The target is a bacterial GAF domain-containing protein.

Target sequence: MATSAFSALMNVSQLLLEKGFEPGNVTSALGQVGAALDVDRVYIFENSTAPDGKLLCSQRYEWTAASASAQQDNPELRDVPYDEVMPSWVEPLSSGRVLKGAPRDFPSPARELLESQDIRSLLVCPIMLCGEWWGFVGFDDCRTERTWPGEESHVLQALSNALAGSLRHARLRNTLNSVQTQLRGIIERCAATTS

Starting nanobody, numbered sequentially along its chain: EVQLVESGGGVVQPGRSLRLSCAASGFPFRLYSLHWVRQAPGKGLEWIGNINRNGETNYNPSLKSLVTISRDDSTNTLYLQMNSLRAEDTAIYYCARRKFFGRPSRGVENLDYWGKGTLVTVSS

The two are predicted to dock like this:
């Protein structure tokens, strides 16, 4: 497990560093780590804020083992309100801490959500972007009540860090492109005025 | 305990309109997708439609122009508005709840709790 998982993590880190935060690359990264740890699903949720200030999360990416049911096309996993569904997740995840356990370890209605996904055990790690809680990445075991030894928790944390790094790179590139577009617009307006 | 109680059924003349209600209790109503299903005498279950937690509705294409589903989260009540009723709309009407965060379908799959139903008889 340790050698295979570390090799997968190294490959995934390289992939995300070189190829960026694109859907195919992200899904491939999730799959390599998921297969190495023999989990049933690996997923990424992104946080957002509703106009009224309510904190939400939405599943953006998923890898599913052949024997497990995929959830990536389930629209119910979009704009999920933390305060109504899983309020106990906010403080630990926003503080950079990992969550783990079986559905019975969580209060309702989070318990029922996890049970509805056929989850027997999960491990969830926040994705922290320059100190900001961007979302989370998680592992599901749908077959056993896996205890998630410290090595597995470290793999998920390392995957979360690689994802955060790739996200930061994508944001910086987008900011640069936006500034270049604004400058081009200013130049074009000045040219139009002098013509 | 989860409860779904339909009301508003009865005998109604063809061409009239009728609104059914479903009072829900025992679960966080706002978070669930809610459905209407009917069963005409001697027939199988026919899915009418649903309304998601965000207010989005989906309807059986054969009934789409005749029905409207709405919800009031402040009173935990689901509604079915039926217009231009016909004799073939005579049925027992059920309200049902989709399994928590269950995958949507255009049918009766993943409906985990049902009311006892309310009878609507369309007759002259």
């Amino acid at each position: 497990m340790a050698t295979s998982a570390f090799s997968a993590l190294m490959n995934v880190s390289q992939l995300l560093l070189e190829k960026g935060f694109e859907p195919g690359n992200v899904t491939s990264a999730l799959g390599q780590v998921g297969a190495a740890l023999d989990v049933d699903r690996v997923y990424i949720f992104e946080n957002s804020t509703a106009p009224d200030g309510k904190l939400l999360c939405s599943q953006r990416y998923e890898w599913t083992a052949a024997s497990a049911s995929a959830q990536q096309d389930n629209p119910e996993l979009r704009d999920v309100p933390y305060d109504e569904v899983m309020p106990s997740w906010v403080e630990p995840l926003s503080s950079g801490r990992v969550l783990k356990g079986a559905p019975r370890d969580f209060p309702s209605p989070a318990r029922e959500l996890l049970e509805s996904q056929d989850i027997r055990s999960l491990l969830v790690c926040p994705i922290m972007l320059c100190g900001e809680w961007w979302g989370f990445v998680g592992f599901d075991d749908c077959r056993t009540e896996r205890t998630w030894p410290g090595e597995e928790s470290h793999v998920l944390q390392a995957l979360s860090n690689a994802l955060a790094g790739s996200l930061r790179h994508a944001r910086l590139r987008n900011t640069l492109n936006s500034v270049q577009t604004q400058l081009r617009g200013i130049i074009e307006r000045c040219a139009a005025t002098t013509s | 305990e989860v409860q779904l109680v339909e009301s508003g059924g009865g005998v109604v003349q063809p061409g009239r309109s009728l609104r059914l209600s479903c009072a829900a209790s025992g679960f966080p109503f706002r978070l669930y997708s809610l459905h209407w299903v009917r069963q005409a005498p001697g027939k199988g279950l026919e899915w009418i439609g649903n309304i998601n937690r965000n207010g989005e509705t989906n309807y059986n294409p054969s009934l789409k122009s005749l029905v409207t589903i709405s919800r009031d989260d402040s009173t935990n009540t689901l509604y079915l508005q039926m217009n231009s009723l016909r004799a073939e709309d005579t049925a027992i009407y059920y309200c049902a709840r989709r399994k928590f965060f269950g995958r949507p379908s255009r049918g009766v799959e993943n409906l985990d709790y049902w009311g006892k139903g309310t009878l609507v008889t369309v007759s002259s």

All structures and effects described here are a model's predictions, plausible but untested by experiment.

For the F101V and R103I variant of the binder, predicted affinity falls far below that of the starting design. In the binder's CDR3 loop, F101 lies against target E76, V80, V85 and L113, while R103 hydrogen-bonds to the backbone of target A70. The variant cannot be placed reliably on the target. Valine may be too short for this largely nonpolar patch, but the mutations are not tested separately.

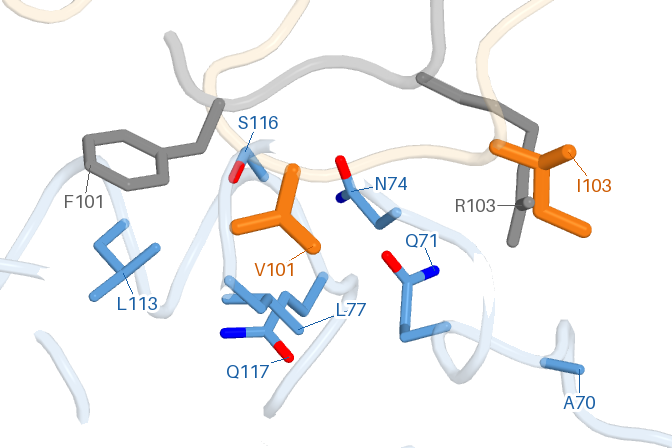
F101V and R103I, with old side chains in gray, new ones in orange, and target residues including A70, N74 and L113 in blue. In every panel, a dashed line is a polar contact in that particular model; the description keeps to bonds found in a majority of the models.

The binder is next altered by R103W, and its predicted grip loosens. Tryptophan rests on target Q71, D73 and N74 but gives up the hydrogen bond to A70. This polar loop seems to prefer a flexible hydrogen-bond donor to a broad ring.

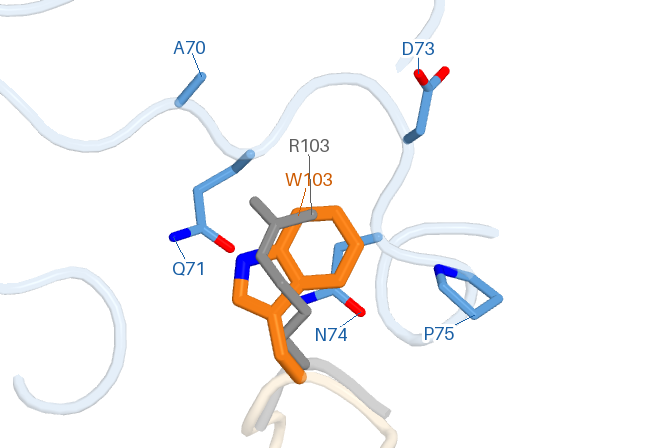
R103W beside target A70, Q71, D73 and N74.

With N54H, modelled binding improves. The asparagine in CDR2 has no lasting contact, whereas histidine hydrogen-bonds to the backbone of target P75 and R78 and leans on R78. Its longer reach probably puts an idle position to work. Binder F100 also gains contact with target V85, and this variant becomes the current lead.

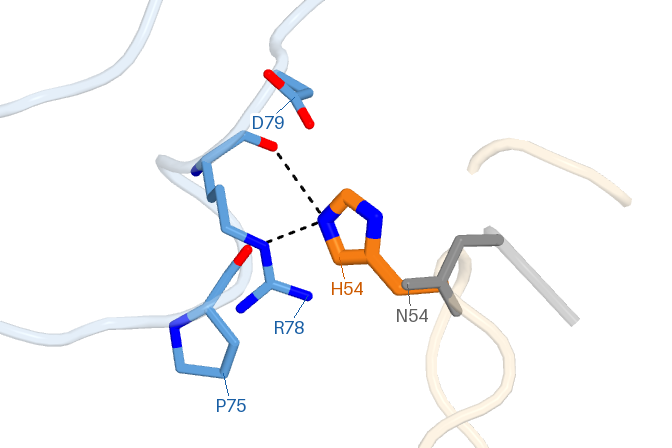
N54H with target P75, R78 and D79.

The E56L variant is expected to bind far worse than the current lead. Binder E56 forms a salt bridge with target R78, and leucine finds no steady partner in its place. Binder H54 also stops resting on R78, suggesting that the glutamate both attracts the arginine and positions it.

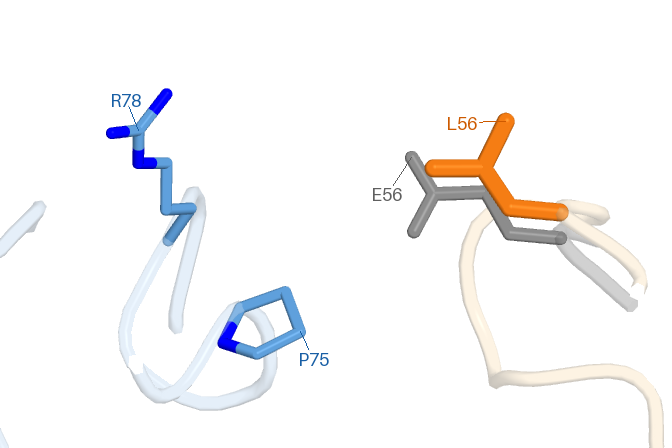
E56L near target P75 and R78.

For L31T with R53K, computed affinity drops sharply. Binder R53 pairs with the charge of target E76 and hydrogen-bonds to the backbone of E76, R78 and D79. Lysine, lacking arginine's spread of donors, keeps only the R78 and D79 bonds. Position 31 trades target E84 for P81 and V85, the binder shifts, and its F100 leaves target P109 and E112. Either mutation could contribute.

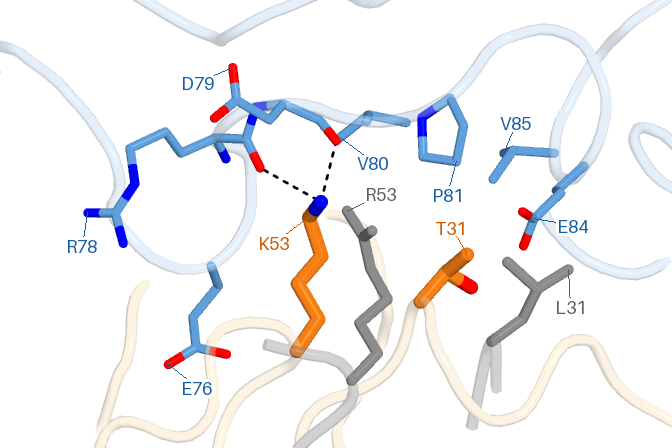
L31T and R53K with target E76, R78, D79, P81, E84 and V85.

Altering the binder by L31H and P104H weakens its modelled hold. H31 adds a hydrogen bond to target E84, but H104 loses the proline's contact with target N74, and the salt bridge from binder R98 to target E76 disappears. The new bond apparently does not cover these losses.

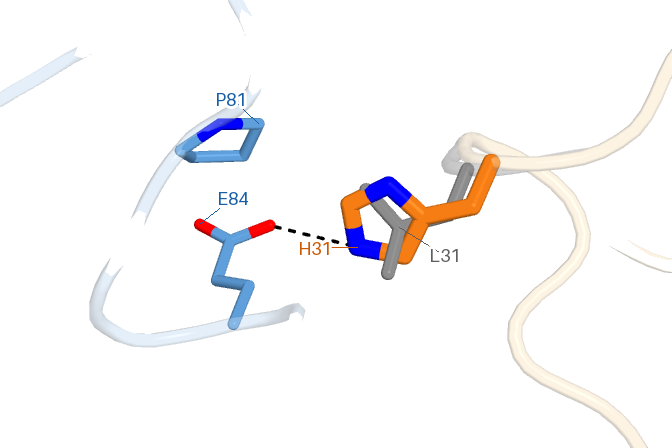
L31H beside target P81 and E84.

The next step is R53L, and predicted binding worsens. Leucine can form neither the salt bridge nor the side-chain hydrogen bonds of arginine, and it only grazes target E76 and P81. The binder settles differently and finds other contacts, but these seem a poor exchange for the polar network.

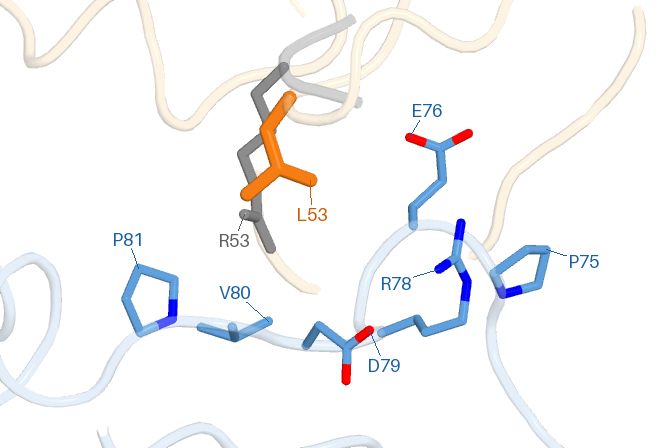
R53L with target E76, R78, D79 and P81.

The variant carrying R53K and F101R is predicted to bind much more weakly. K53 retains only the bond to the backbone of target R78. In a shifted pose, R101 leaves the nonpolar patch for a salt bridge with target E62 and hydrogen bonds to Q59 and Q117, close to the like charge of R41. New polar contacts need not repay lost packing and a depleted network.

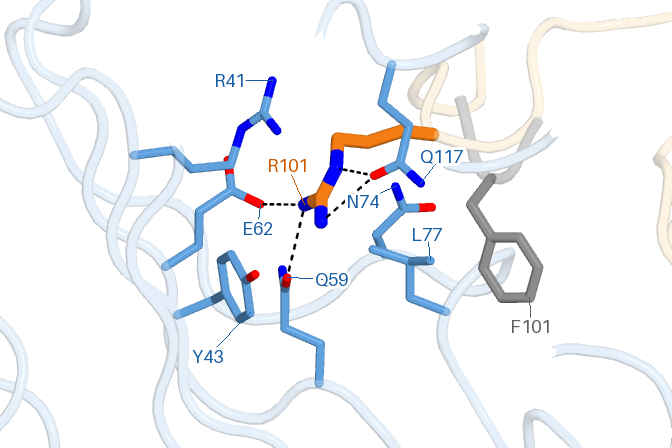
F101R, with the old binder laid onto the new pose, among target R41, Q59, E62 and Q117.

For F100W with F101Y, modelled affinity falls steeply. Binder F100 spans target V85, P109, E112 and L113, but tryptophan keeps only V85. Tyrosine at 101 abandons the V80, V85 and L113 patch for E112 and S116. Both positions remain aromatic, so the added bulk or polarity may be what spoils the fit.

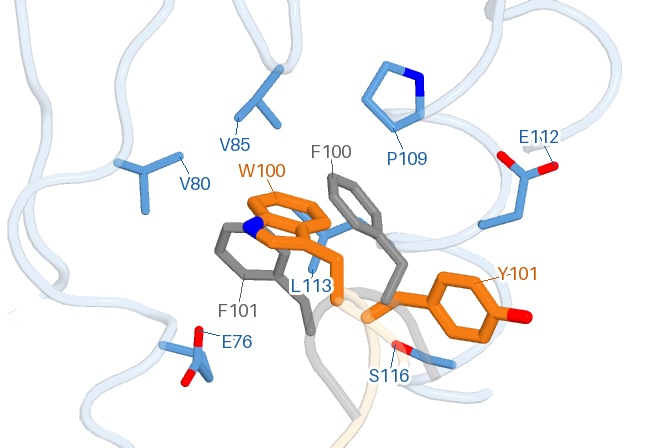
F100W and F101Y with target V80, V85, P109, E112, L113 and S116.

Changing the binder by S105Y loosens its computed grip. Serine has no stable target contact, and tyrosine adds one with target P75. The contacts do not explain the decline.

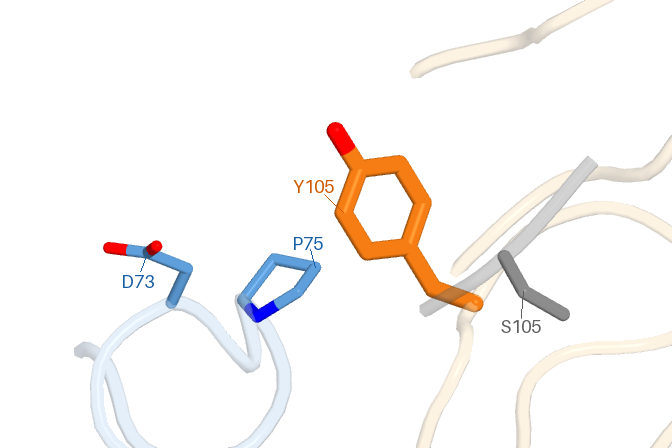
S105Y near target D73 and P75, with the old binder overlaid on the new pose.

When F101K and P104S are introduced, predicted binding worsens greatly. K101 lies against target L77 and Q117, having left the phenylalanine's patch, and S104 loses touch with target N74. The binder shifts, and its R53 loses the salt bridge to target E76. The cost of burying lysine's charge is a plausible cause, although P104S may share responsibility.

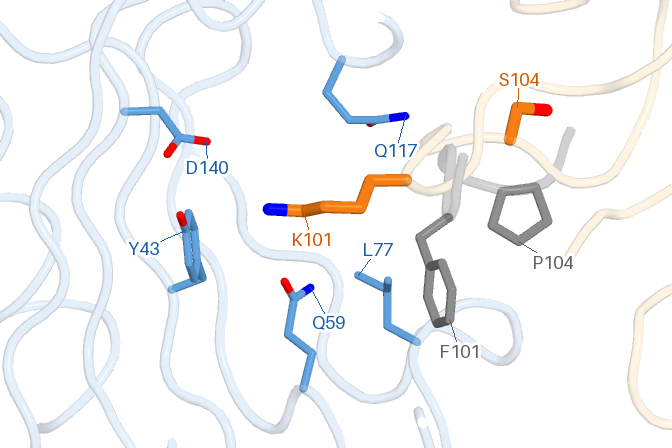
F101K and P104S, with the old binder overlaid on the new pose, and target Y43, Q59, L77 and Q117.

The F101M and G102K variant is expected to bind better. Methionine, flexible and nonpolar, preserves contact with target E76, V80 and L113. Where glycine hardly meets the target, K102 rests on S116, hydrogen-bonds to its backbone and forms a salt bridge with D118. Binder R98 loses its bridge to target E76. The lysine's contacts may explain the gain, but it belongs to the pair, and both mutations join N54H in the current lead.

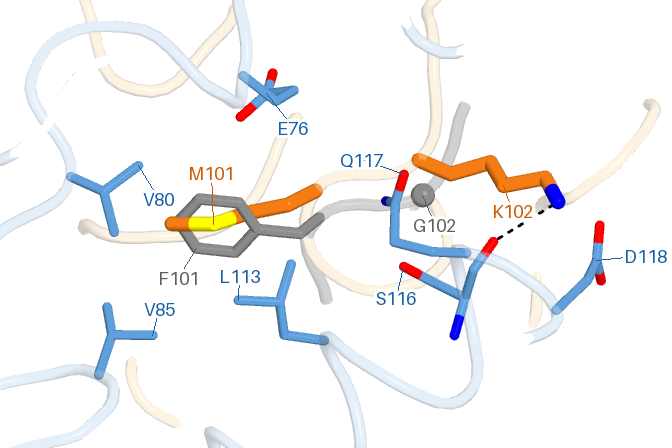
F101M and G102K with target E76, V80, L113, S116 and D118.

For E56R with F100K, predicted affinity sinks far below that of the current lead. Position 56 now presents a like charge to target R78 where it had a salt bridge. K100 keeps its backbone hydrogen bond to target S116 but none of the ring's packing. Both changes probably hurt.

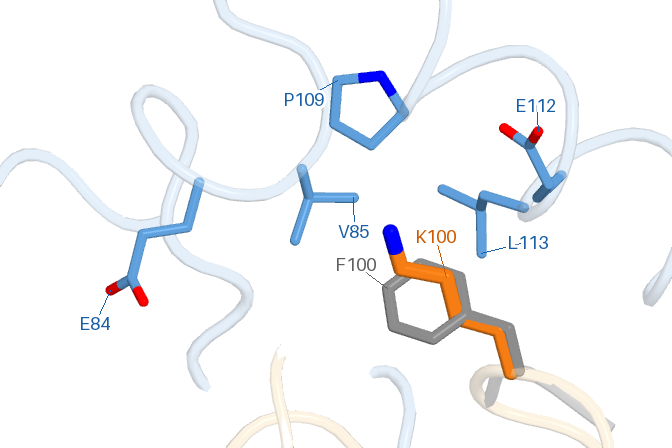
F100K with target V85, P109, E112 and L113.

The binder is then altered by R30H and R103K, and its modelled grip tightens. H30 replaces a salt bridge to target E84 with a hydrogen bond and close packing, and removes a positive charge from beside target K54. K103 stays against target N74 while the backbone partner at this position switches from Q72 to A70. Relief of repulsion may help, though neither mutation is isolated. Both pass into the current lead.

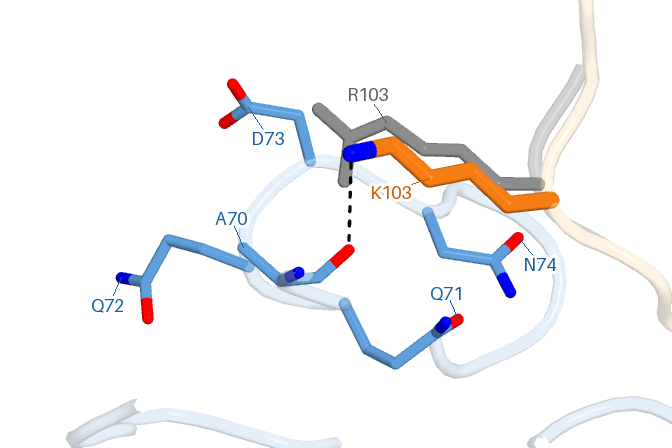
R103K beside target A70, Q72 and N74.

With H30R and M101L, computed binding worsens. Arginine restores both the salt bridge to target E84 and the unfavorable proximity to K54. Leucine keeps target E76 and L113 but trades V85 for L77 and V80, and binder K103 loses its bond to target A70. The result fits a preference for histidine at 30, though leucine's branched shape could also matter.

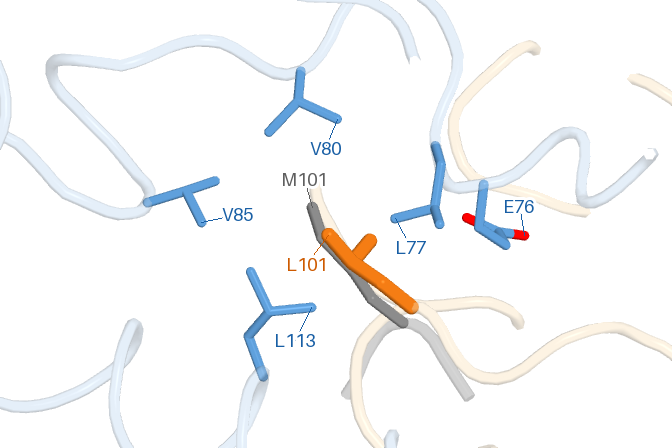
M101L among target E76, L77, V80, V85 and L113.

The S33A and F100S variant is predicted to bind less well. Position 33 only brushes target E76 before and after. S100 keeps contact with target E112 and the backbone bond to S116 but loses V85, P109 and L113, making the missing ring the likelier cause.

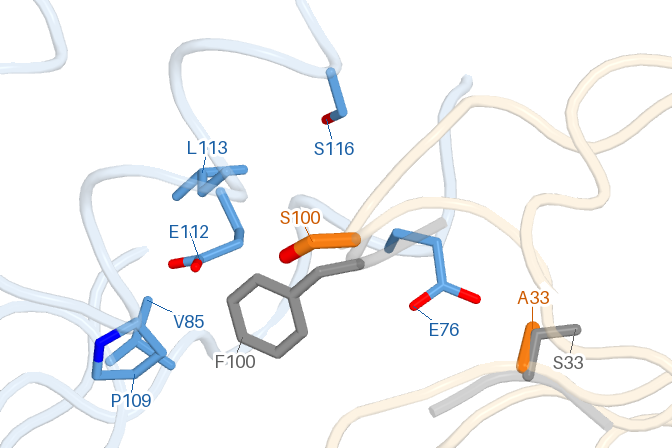
S33A and F100S with target E76, V85, P109, E112 and L113.

For F100R alone, predicted affinity falls a long way. Arginine hydrogen-bonds to the backbone of target P109 and keeps the main-chain link to S116, yet all the phenylalanine's packing is gone. Together with the other replacements here, this suggests that the surface needs a nonpolar ring of matching size.

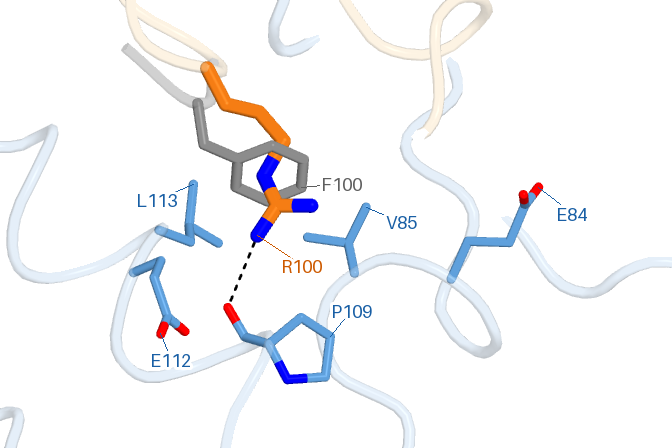
F100R with target V85, P109, E112 and L113.

The best design overall carries R30H, N54H, F101M, G102K and R103K. It is predicted to bind far better than the starting nanobody, with a confidently modelled interface.

Final sequence: EVQLVESGGGVVQPGRSLRLSCAASGFPFHLYSLHWVRQAPGKGLEWIGNINRHGETNYNPSLKSLVTISRDDSTNTLYLQMNSLRAEDTAIYYCARRKFMKKPSRGVENLDYWGKGTLVTVSS

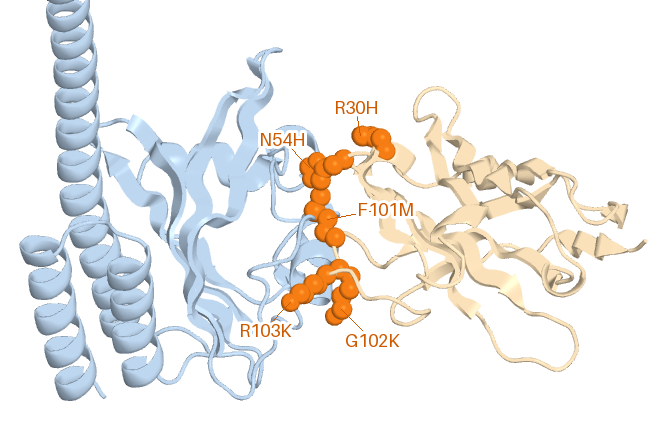
The final complex, with the target in pale blue, the binder in pale orange, and side chains that differ from the start as orange spheres.

The predictions favor a binder with a nonpolar center and well-matched polar contacts around it. In CDR3, phenylalanine at 100 covers target V85, P109, E112 and L113. Position 101 suits a sizeable nonpolar side chain against V85 and L113, best seen as methionine accompanied by a lysine at 102 that reaches target D118. In CDR2, R53 and H54 hold the backbone of the target loop from P75 to D79, while R53 and E56 complement the charges of target E76 and R78. Toward the edges, the favored pairing is histidine at 30 against target E84 and lysine at 103 by target A70 and N74.

The predictions disfavor removing the charge at binder position 53 or 56, placing one at 100, and adding tryptophan at 103 or tyrosine at 105. On the less direct evidence of paired mutations, they also disfavor lysine at 53, serine or tryptophan at 100, small or polar side chains at 101, and replacement of P104.